The target was a STAS domain-containing protein from Noviherbaspirillum.

Target sequence: MFRPAFSLTVGNARAVLVAGLDAIARGQTDIDLSGLATVDSAAVATMVSWQRAARSAGKTLTFTGVAPNLHSLIELYGAADLLQVDAHHGHHRAELAGHPQH

Starting minibinder: SFFEKEIEAIKKLSKEEKKNFLKLIEELAEEGYDDITEEELKEIIKKYVKQGKIPFFHFFIVPVLWAYAEKKGYDPDKFIAKIKKEVFKELAKQ

Co-folded model of the target and the binder:
Amino acid sequence: MFRPAFSLTVGNARAVLVAGLDAIARGQTDIDLSGLATVDSAAVATMVSWQRAARSAGKTLTFTGVAPNLHSLIELYGAADLLQVDAHHGHHRAELAGHPQH
Amino acid sequence: SFFEKEIEAIKKLSKEEKKNFLKLIEELAEEGYDDITEEELKEIIKKYVKQGKIPFFHFFIVPVLWAYAEKKGYDPDKFIAKIKKEVFKELAKQ
Repeated sequence: MFRPAFSLTVGNARAVLVAGLDAIARGQTDIDLSGLATVDSAAVATMVSWQRAARSAGKTLTFTGVAPNLHSLIELYGAADLLQVDAHHGHHRAELAGHPQH
Repeated sequence: SFFEKEIEAIKKLSKEEKKNFLKLIEELAEEGYDDITEEELKEIIKKYVKQGKIPFFHFFIVPVLWAYAEKKGYDPDKFIAKIKKEVFKELAKQ
């Protein structure tokens, strides 16, 4: 699984972009962003580029481990509809808090 | 912090300007700072400002010029001030 570490910012975005494009080309369907401590607008731009590349190749791509600060940037740019960001924790919490429907 | 200042700067952009700024960042990512000269960087800034795609002030709040200066080993404050003056003067020569 491709998991960029430490940062995804304007200063390093090219190297991270190319690495992720290579992973997509090799058939990876997930990019794990949980290792990123530092992000800026380049993180959103890179995610959009990765998603575009996957779609052009007819491949599925999902982003996991997106931290709150990166979520804020995605929302600020209005890019959420362009990206497949995993939100799977809600089902488990709802099931835990759920009671039989009356 | 740079993250908080970037958030505040982006909030001042129109929807179209946000789209244009993401496109610029994508272009810079594809080129890489290793291969962009200082003059090419100025030409990119002038292009986006002349076309009305990104406001002039935005380039001097967000980390684009700072990241370039750090990559090249320049003093970021001095570099940003220099580029701001040069671009402003060159835009005024229209």

All structures and outcomes described here were computed rather than measured.

## Design 1

Predicted binding improved with the binder mutations Ile7→Tyr/Phe21→Tyr/Lys71→Ile. In helix 1, Tyr7 kept the packing against target Leu73 and Leu76 and also reached Ser72. In helix 4, Ile71 settled against target Gly11, which lysine had only grazed. Tyr21, in helix 2, gave up most of its contact with target Tyr77. The added packing may have outweighed that loss, and all three mutations entered the baseline.

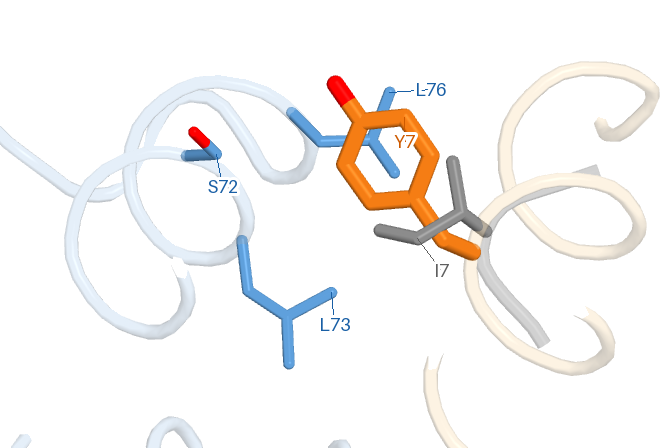
Ile7→Tyr beside target Ser72, Leu73 and Leu76, with the old side chain gray, the new one orange and target residues blue. These views use one predicted model apiece and draw its polar contacts as dashes; the description keeps to bonds found in a majority of the models.

## Design 2

The Glu6→Lys/Leu22→Lys/Glu26→Lys/Ile71→Val variant looked like a far worse binder than the baseline in the prediction. It could not be placed reliably on the target. In the baseline, Glu6 hydrogen-bonded to target Ser41, Leu22 lay against target Val44, Ala45 and Tyr77, and Glu26 formed a salt bridge with target Arg52. Lysines plausibly put charge into a nonpolar patch and turned that attraction into repulsion.

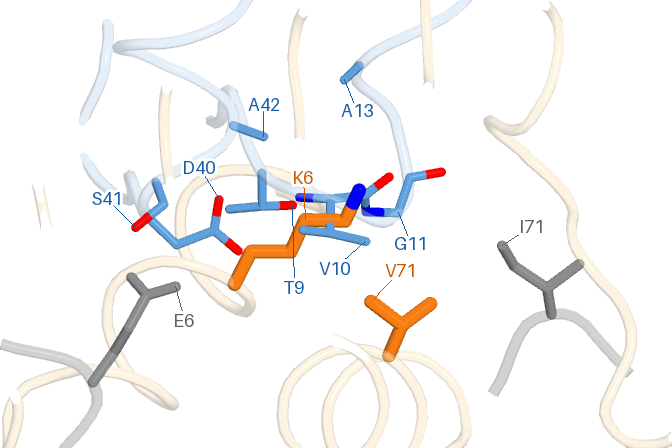
Glu6→Lys/Ile71→Val laid onto the earlier pose, near target Gly11, Asp40 and Ser41.

## Design 3

Phe3→Ala/Lys18→His/Ala29→Gln/Glu30→Asp was predicted to disfavor binding. Ala3 lost the ring's packing against target Val39, Asn69 and Leu73, while Asp30 stayed peripheral. His18 hydrogen-bonded to the backbone of target Leu76, and Gln29 to target Thr46. Those new bonds did not rescue the combination, so the baseline stood.

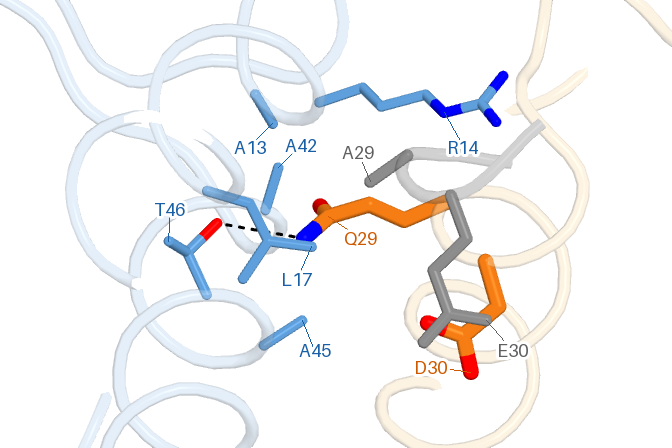
Ala29→Gln/Glu30→Asp near target Ala13, Arg14, Leu17 and Thr46.

## Design 4

With Ile10→Leu/Lys18→Arg/Ile25→Met/Glu31→Lys in place, the target was expected to be held more tightly. Leu10 kept the contacts with target Leu76 and Tyr77. Arg18 lay against both and hydrogen-bonded to the Leu76 backbone, a role suited to its long stem and polar tip. Further along helix 2, Met25 exchanged target Ala45 for Ser41 while keeping Val10 and Ala42, and Lys31 lost a backbone hydrogen bond to target Arg14. All four were carried forward, with their separate contributions unresolved.

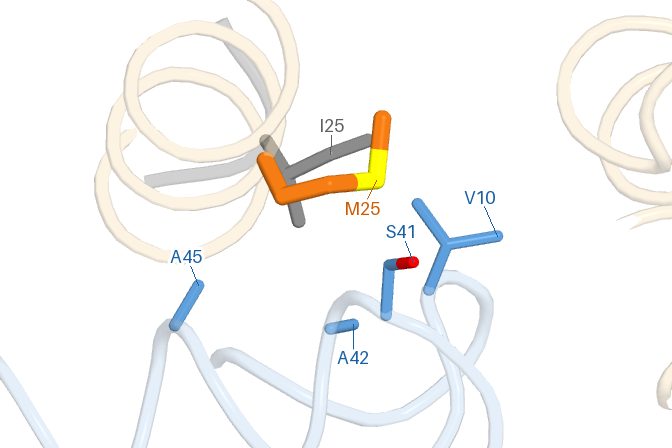
Ile25→Met among target Val10, Ser41, Ala42 and Ala45.

## Design 5

The Phe3→Val/Glu26→Ile variant was predicted to bind less avidly than the baseline. Val3 fell short of target Leu73. Ile26 packed against target Ala45 and Val48 but could not pair with Arg52, so the added nonpolar contact may have been a poor trade for the salt bridge. Neither mutation was kept.

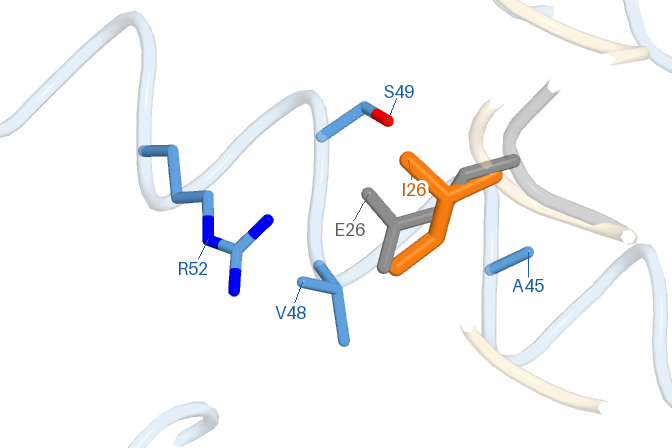
Glu26→Ile facing target Ala45, Val48, Ser49 and Arg52.

## Design 6

Following Leu10→Phe/Lys31→Asp, modelled binding was much weaker. No dependable pose emerged. Leu10 had fitted against target Leu76 and Tyr77, whereas Lys31 had only brushed target Arg14. A rigid ring may have fitted poorly at position 10, although the charge reversal could not be excluded as a cause.

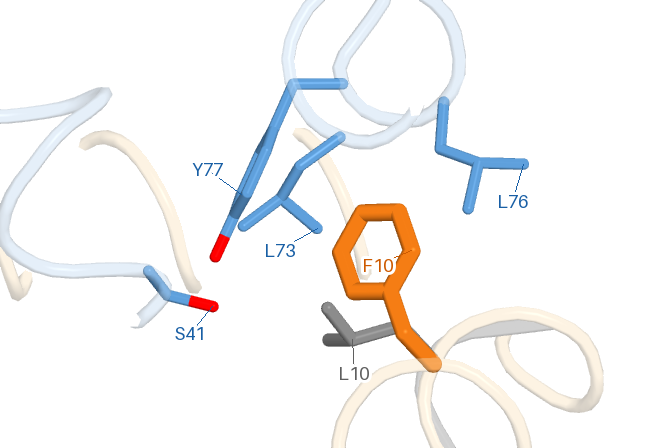
Leu10→Phe near target Ser41, Leu73, Leu76 and Tyr77.

## Design 7

Predicted binding worsened sharply with Phe3→Leu/Arg18→His/Met25→Lys/Lys31→Gln. The complex was too uncertain for new contacts to be assigned. Lys25 may have brought an unpaired charge to the spot where methionine had covered target Val10 and Ala42, but the design also removed the binder's arginine beside target Leu76 and phenylalanine beside target Leu73.

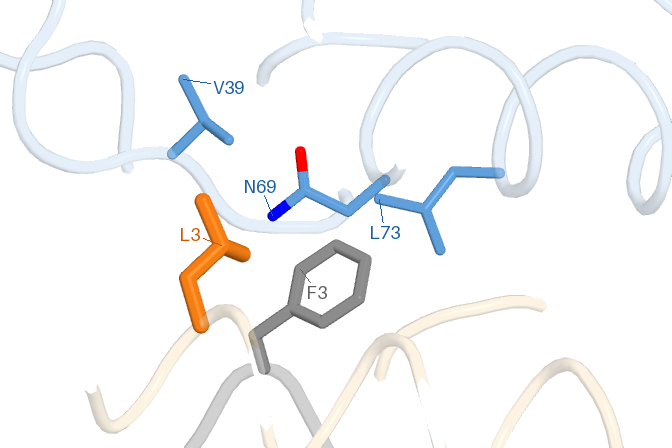
Phe3→Leu with target Val39, Asn69 and Leu73.

## Design 8

Adopting Phe3→Leu/Arg18→Leu/Glu26→Lys/Tyr33→His was expected to leave the target far more weakly held. The binder shifted, bringing Leu3 against target Thr9 and leaving positions 18, 26 and 33 without stable contacts. Losing both the hydrogen bond to target Leu76 and the salt bridge to target Arg52 may have left helix 2 unanchored.

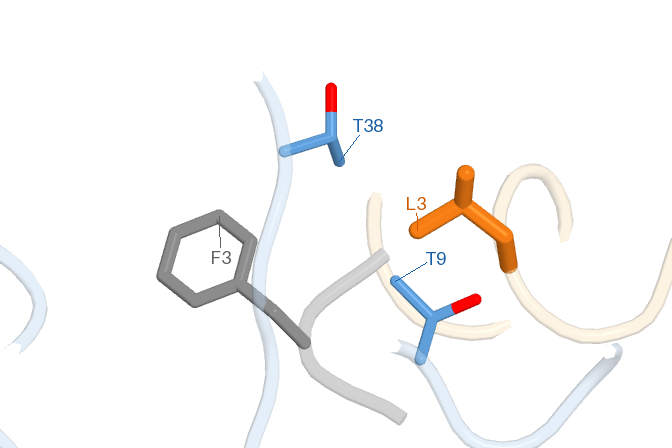
Phe3→Leu near target Thr9 and Thr38, with the old binder laid onto the new pose.

## Design 9

The Phe3→His/Tyr33→Leu variant was predicted to bind more avidly than the baseline. His3 kept contact with target Asn69 but released Val39 and Leu73. In the loop, Leu33 rested on target Val10 as tyrosine had. Binder Glu6 moved its packing from target Ser41 to Asp40 while keeping its hydrogen bonds. These contacts did not readily explain the gain. Both mutations joined the baseline.

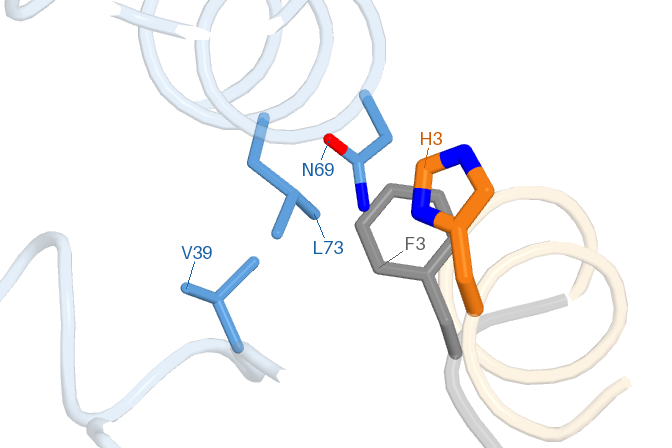
Phe3→His beside target Val39, Asn69 and Leu73.

## Design 10

Following Tyr7→Ile/Ile54→Pro/Phe88→Glu, computed binding was weaker. Ile7 traded target Ser72 for Leu73 and stayed against Leu76. Position 54, in a loop, and position 88, in helix 5, had no lasting target contact before or after. They could have acted through the binder's fold, so the loss could not be assigned to position 7 alone.

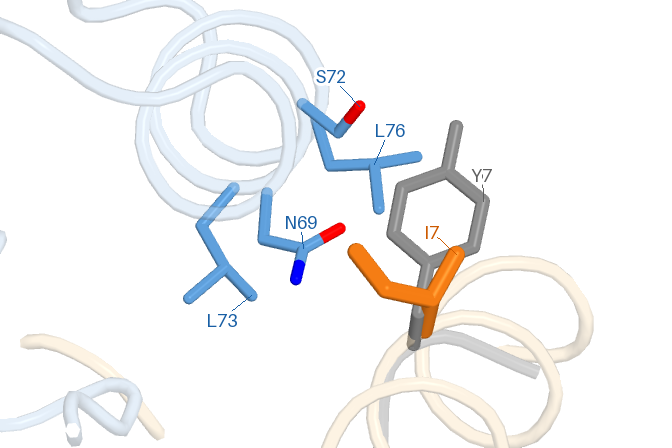
Tyr7→Ile alongside target Asn69, Ser72, Leu73 and Leu76.

## Design 11

Predicted binding worsened with Phe2→Tyr/Glu26→Leu/Asp34→Glu/Lys53→Gly. Like isoleucine before it, Leu26 lay against target Ala45 and Val48 and forfeited the salt bridge to Arg52. The other mutated positions touched the target faintly at most, which strengthened the inference that the charge of Glu26 mattered.

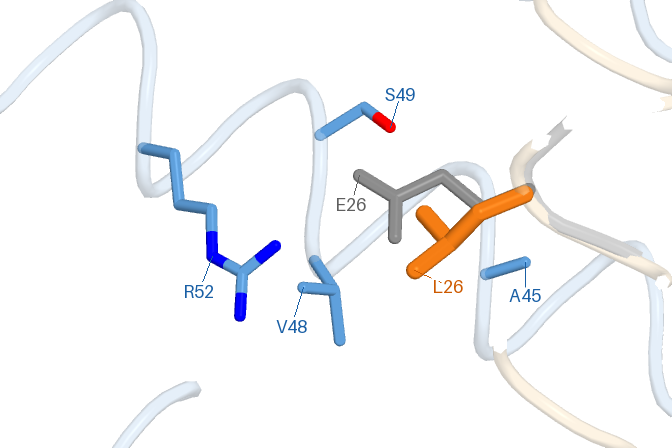
Glu26→Leu opposite target Ala45, Val48, Ser49 and Arg52.

## Design 12

The His3→Asn/Asp35→Asn variant looked neither better nor worse than the baseline in predicted binding. Asn3 let go of target Asn69, and loop residue Asn35 lost aspartate's salt bridge to target Arg14. Binder Phe2 moved onto target Asn69 and Leu73, so the lost contacts were probably either minor or compensated. The baseline was retained.

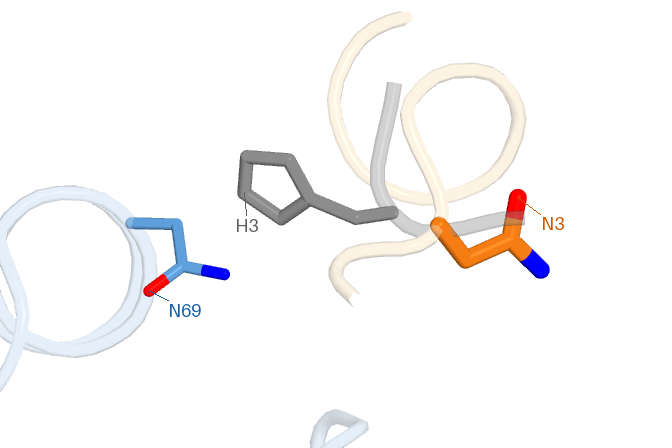
His3→Asn next to target Asn69.

## Design 13

Leu10→Phe/Glu30→Leu was computed to disfavor binding. Phe10 still met target Leu76 and Tyr77, and Leu30 gained packing against target Leu17. However, binder Glu6 lost its hydrogen bonds to target Ser41 and its contact with Asp40. The larger ring may have displaced helix 1, consistent with design 6, although neither design tested it alone.

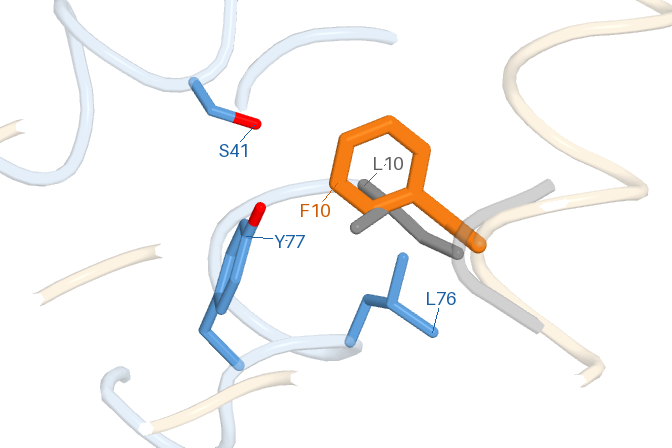
Leu10→Phe near target Ser41, Leu76 and Tyr77, with the old binder laid onto the new pose.

## Design 14

With Arg18→Lys/Tyr21→Phe/Met25→Ile in place, the target was expected to be held much more weakly. All three mutations restored starting residues in helix 2. Lys18 kept the packing but lacked the hydrogen bond to target Leu76. Phe21 and Ile25 left target Ser41 for target Tyr77 and Ala45, respectively, and binder Glu6 again lost its hydrogen bonds. This suggested that the contacts around target Ser41 supported one another.

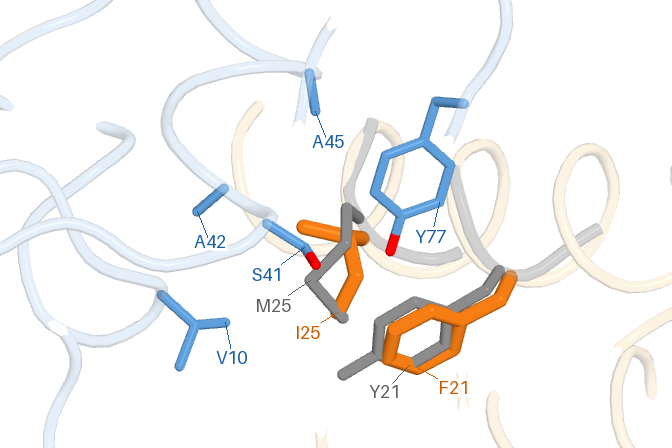
Tyr21→Phe/Met25→Ile near target Ser41, Ala42, Ala45 and Tyr77, with the old binder laid onto the new pose.

## Design 15

The Leu10→Gly/Arg18→Glu/Gly32→Met/Asp34→Tyr variant was predicted to bind far less avidly than the baseline. It yielded no trustworthy complex. Glycine removed a side chain that had covered target Leu76 and Tyr77, and glutamate could not donate arginine's hydrogen bond. Both were plausible causes, since the two loop positions had contributed little direct contact.

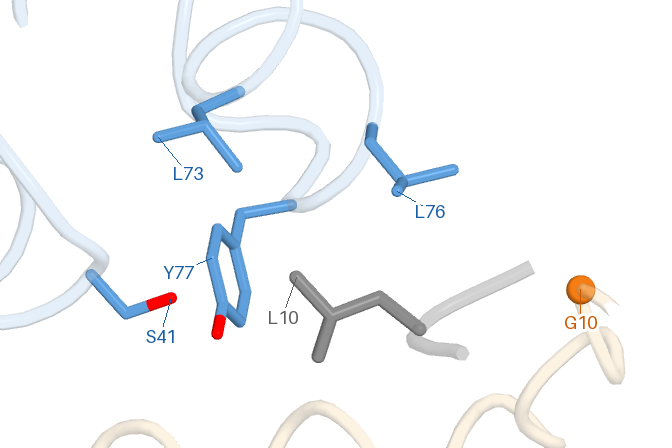
Leu10→Gly laid onto the earlier pose, near target Leu73, Leu76 and Tyr77.

## Design 16

Following Met25→Ser/Glu26→Asp/Gly32→Trp/Asp34→Trp, modelled binding was far weaker. The binder's placement became uncertain. Serine was probably too small to replace methionine against target Val10 and Ala42, and aspartate, despite keeping the charge, may have fallen short of target Arg52. Two bulky tryptophans could also have distorted the loop.

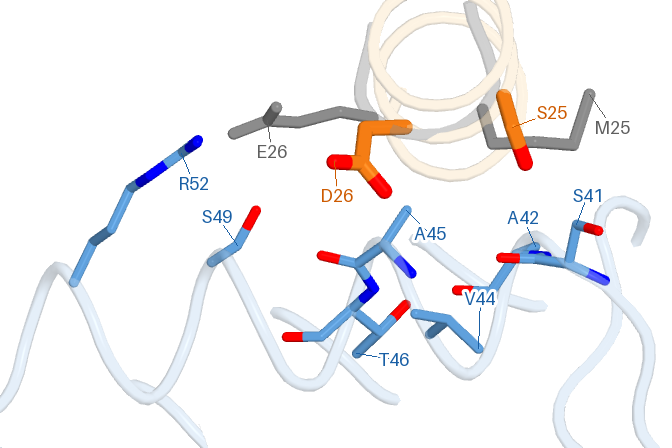
Met25→Ser/Glu26→Asp laid onto the earlier pose, near target Ser41, Ala42, Ala45 and Arg52.

## Design 17

Predicted binding held about level with His3→Val/Lys31→Leu/Asp35→Asn/Ile61→Gly. Val3 contacted target Val39 instead of Asn69, Leu31 remained marginal, and position 61 made no consistent contact. Binder Glu6 and Pro63 gained packing against target Ser41 and Asp40, respectively. The salt bridge from Asp35 to target Arg14 again disappeared without evident net cost, suggesting it was dispensable. The baseline stayed unchanged.

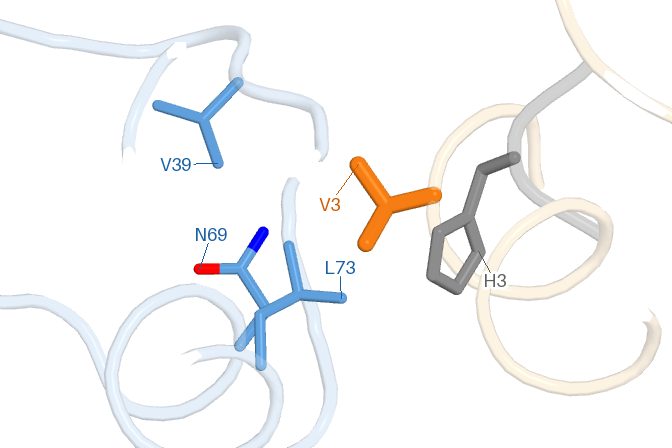
His3→Val with target Val39, Asn69 and Leu73.

## Design 18

The Arg18→Ile/Ala29→Trp variant looked like a much worse binder than the baseline when modelled. No reliable bound arrangement was found. Ala29 had sat close to target Ala13, Arg14, Leu17 and Thr46, where tryptophan may have lacked room. Isoleucine also could not supply arginine's side-chain hydrogen bond to target Leu76, so either mutation might have been responsible.

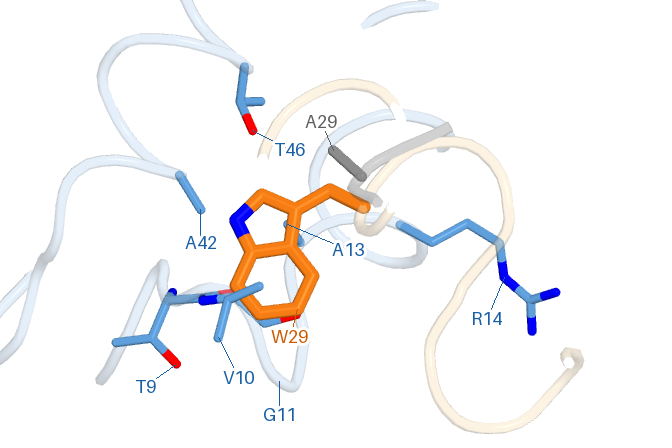
Ala29→Trp laid onto the earlier pose, near target Val10, Ala13, Arg14 and Thr46.

## Design 19

Phe2→His/Lys11→Asn/Leu22→Pro/Ile71→Ala was predicted to disfavor binding strongly. The pose was too doubtful to interpret. Proline probably disrupted helix 2 just where Leu22 had met target Val44, Ala45 and Tyr77. The shorter side chains at positions 11 and 71 may also have cost packing against target Leu76 and Gly11.

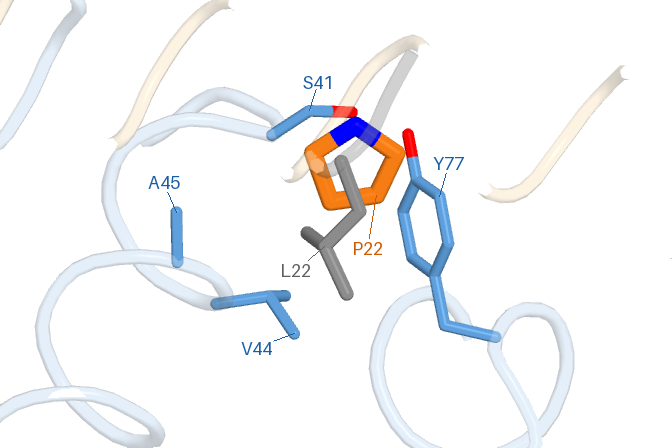
Leu22→Pro laid onto the earlier pose, near target Val44, Ala45 and Tyr77.

## The final design and the target's preferences

Design 9 was the best overall, with a confidently modelled interface and far better predicted binding than the start. It carried Phe3→His/Ile7→Tyr/Ile10→Leu/Lys18→Arg/Phe21→Tyr/Ile25→Met/Glu31→Lys/Tyr33→Leu/Lys71→Ile, accumulated over designs 1, 4 and 9.

Final sequence: SFHEKEYEALKKLSKEERKNYLKLMEELAEKGLDDITEEELKEIIKKYVKQGKIPFFHFFIVPVLWAYAEIKGYDPDKFIAKIKKEVFKELAKQ

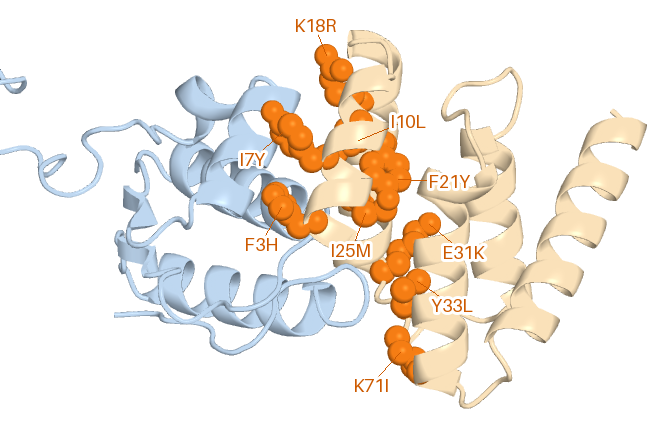
The final complex, with the target pale blue, the binder pale orange and side chains that differ from the start as orange spheres.

Because every design combined mutations, the preferences at single positions remained inferences. Around target Leu76 and Tyr77, the predictions favored close packing from the ring of Tyr7, the aliphatic Leu10 and Leu22, and Lys11, with Arg18 as a long hydrogen-bond donor to the target backbone. At target Ser41 they favored hydrogen bonds from Glu6, accompanied by Tyr21 and the flexible, nonpolar Met25. They also favored Glu26 opposite target Arg52, and nonpolar cover for target Val10 and Gly11 from Met25, Leu28, Leu33 and Ile71.

Binder positions 3, 31 and 35 appeared more permissive. The predictions went against combinations that replaced Glu26 or Arg18, put lysine at 6, 22 or 25, placed phenylalanine or glycine at 10, or introduced tryptophan at 29 or proline at 22. Overall, they favored preserving the polar links to target Ser41, Arg52 and the Leu76 backbone over trading them for more hydrophobic contact.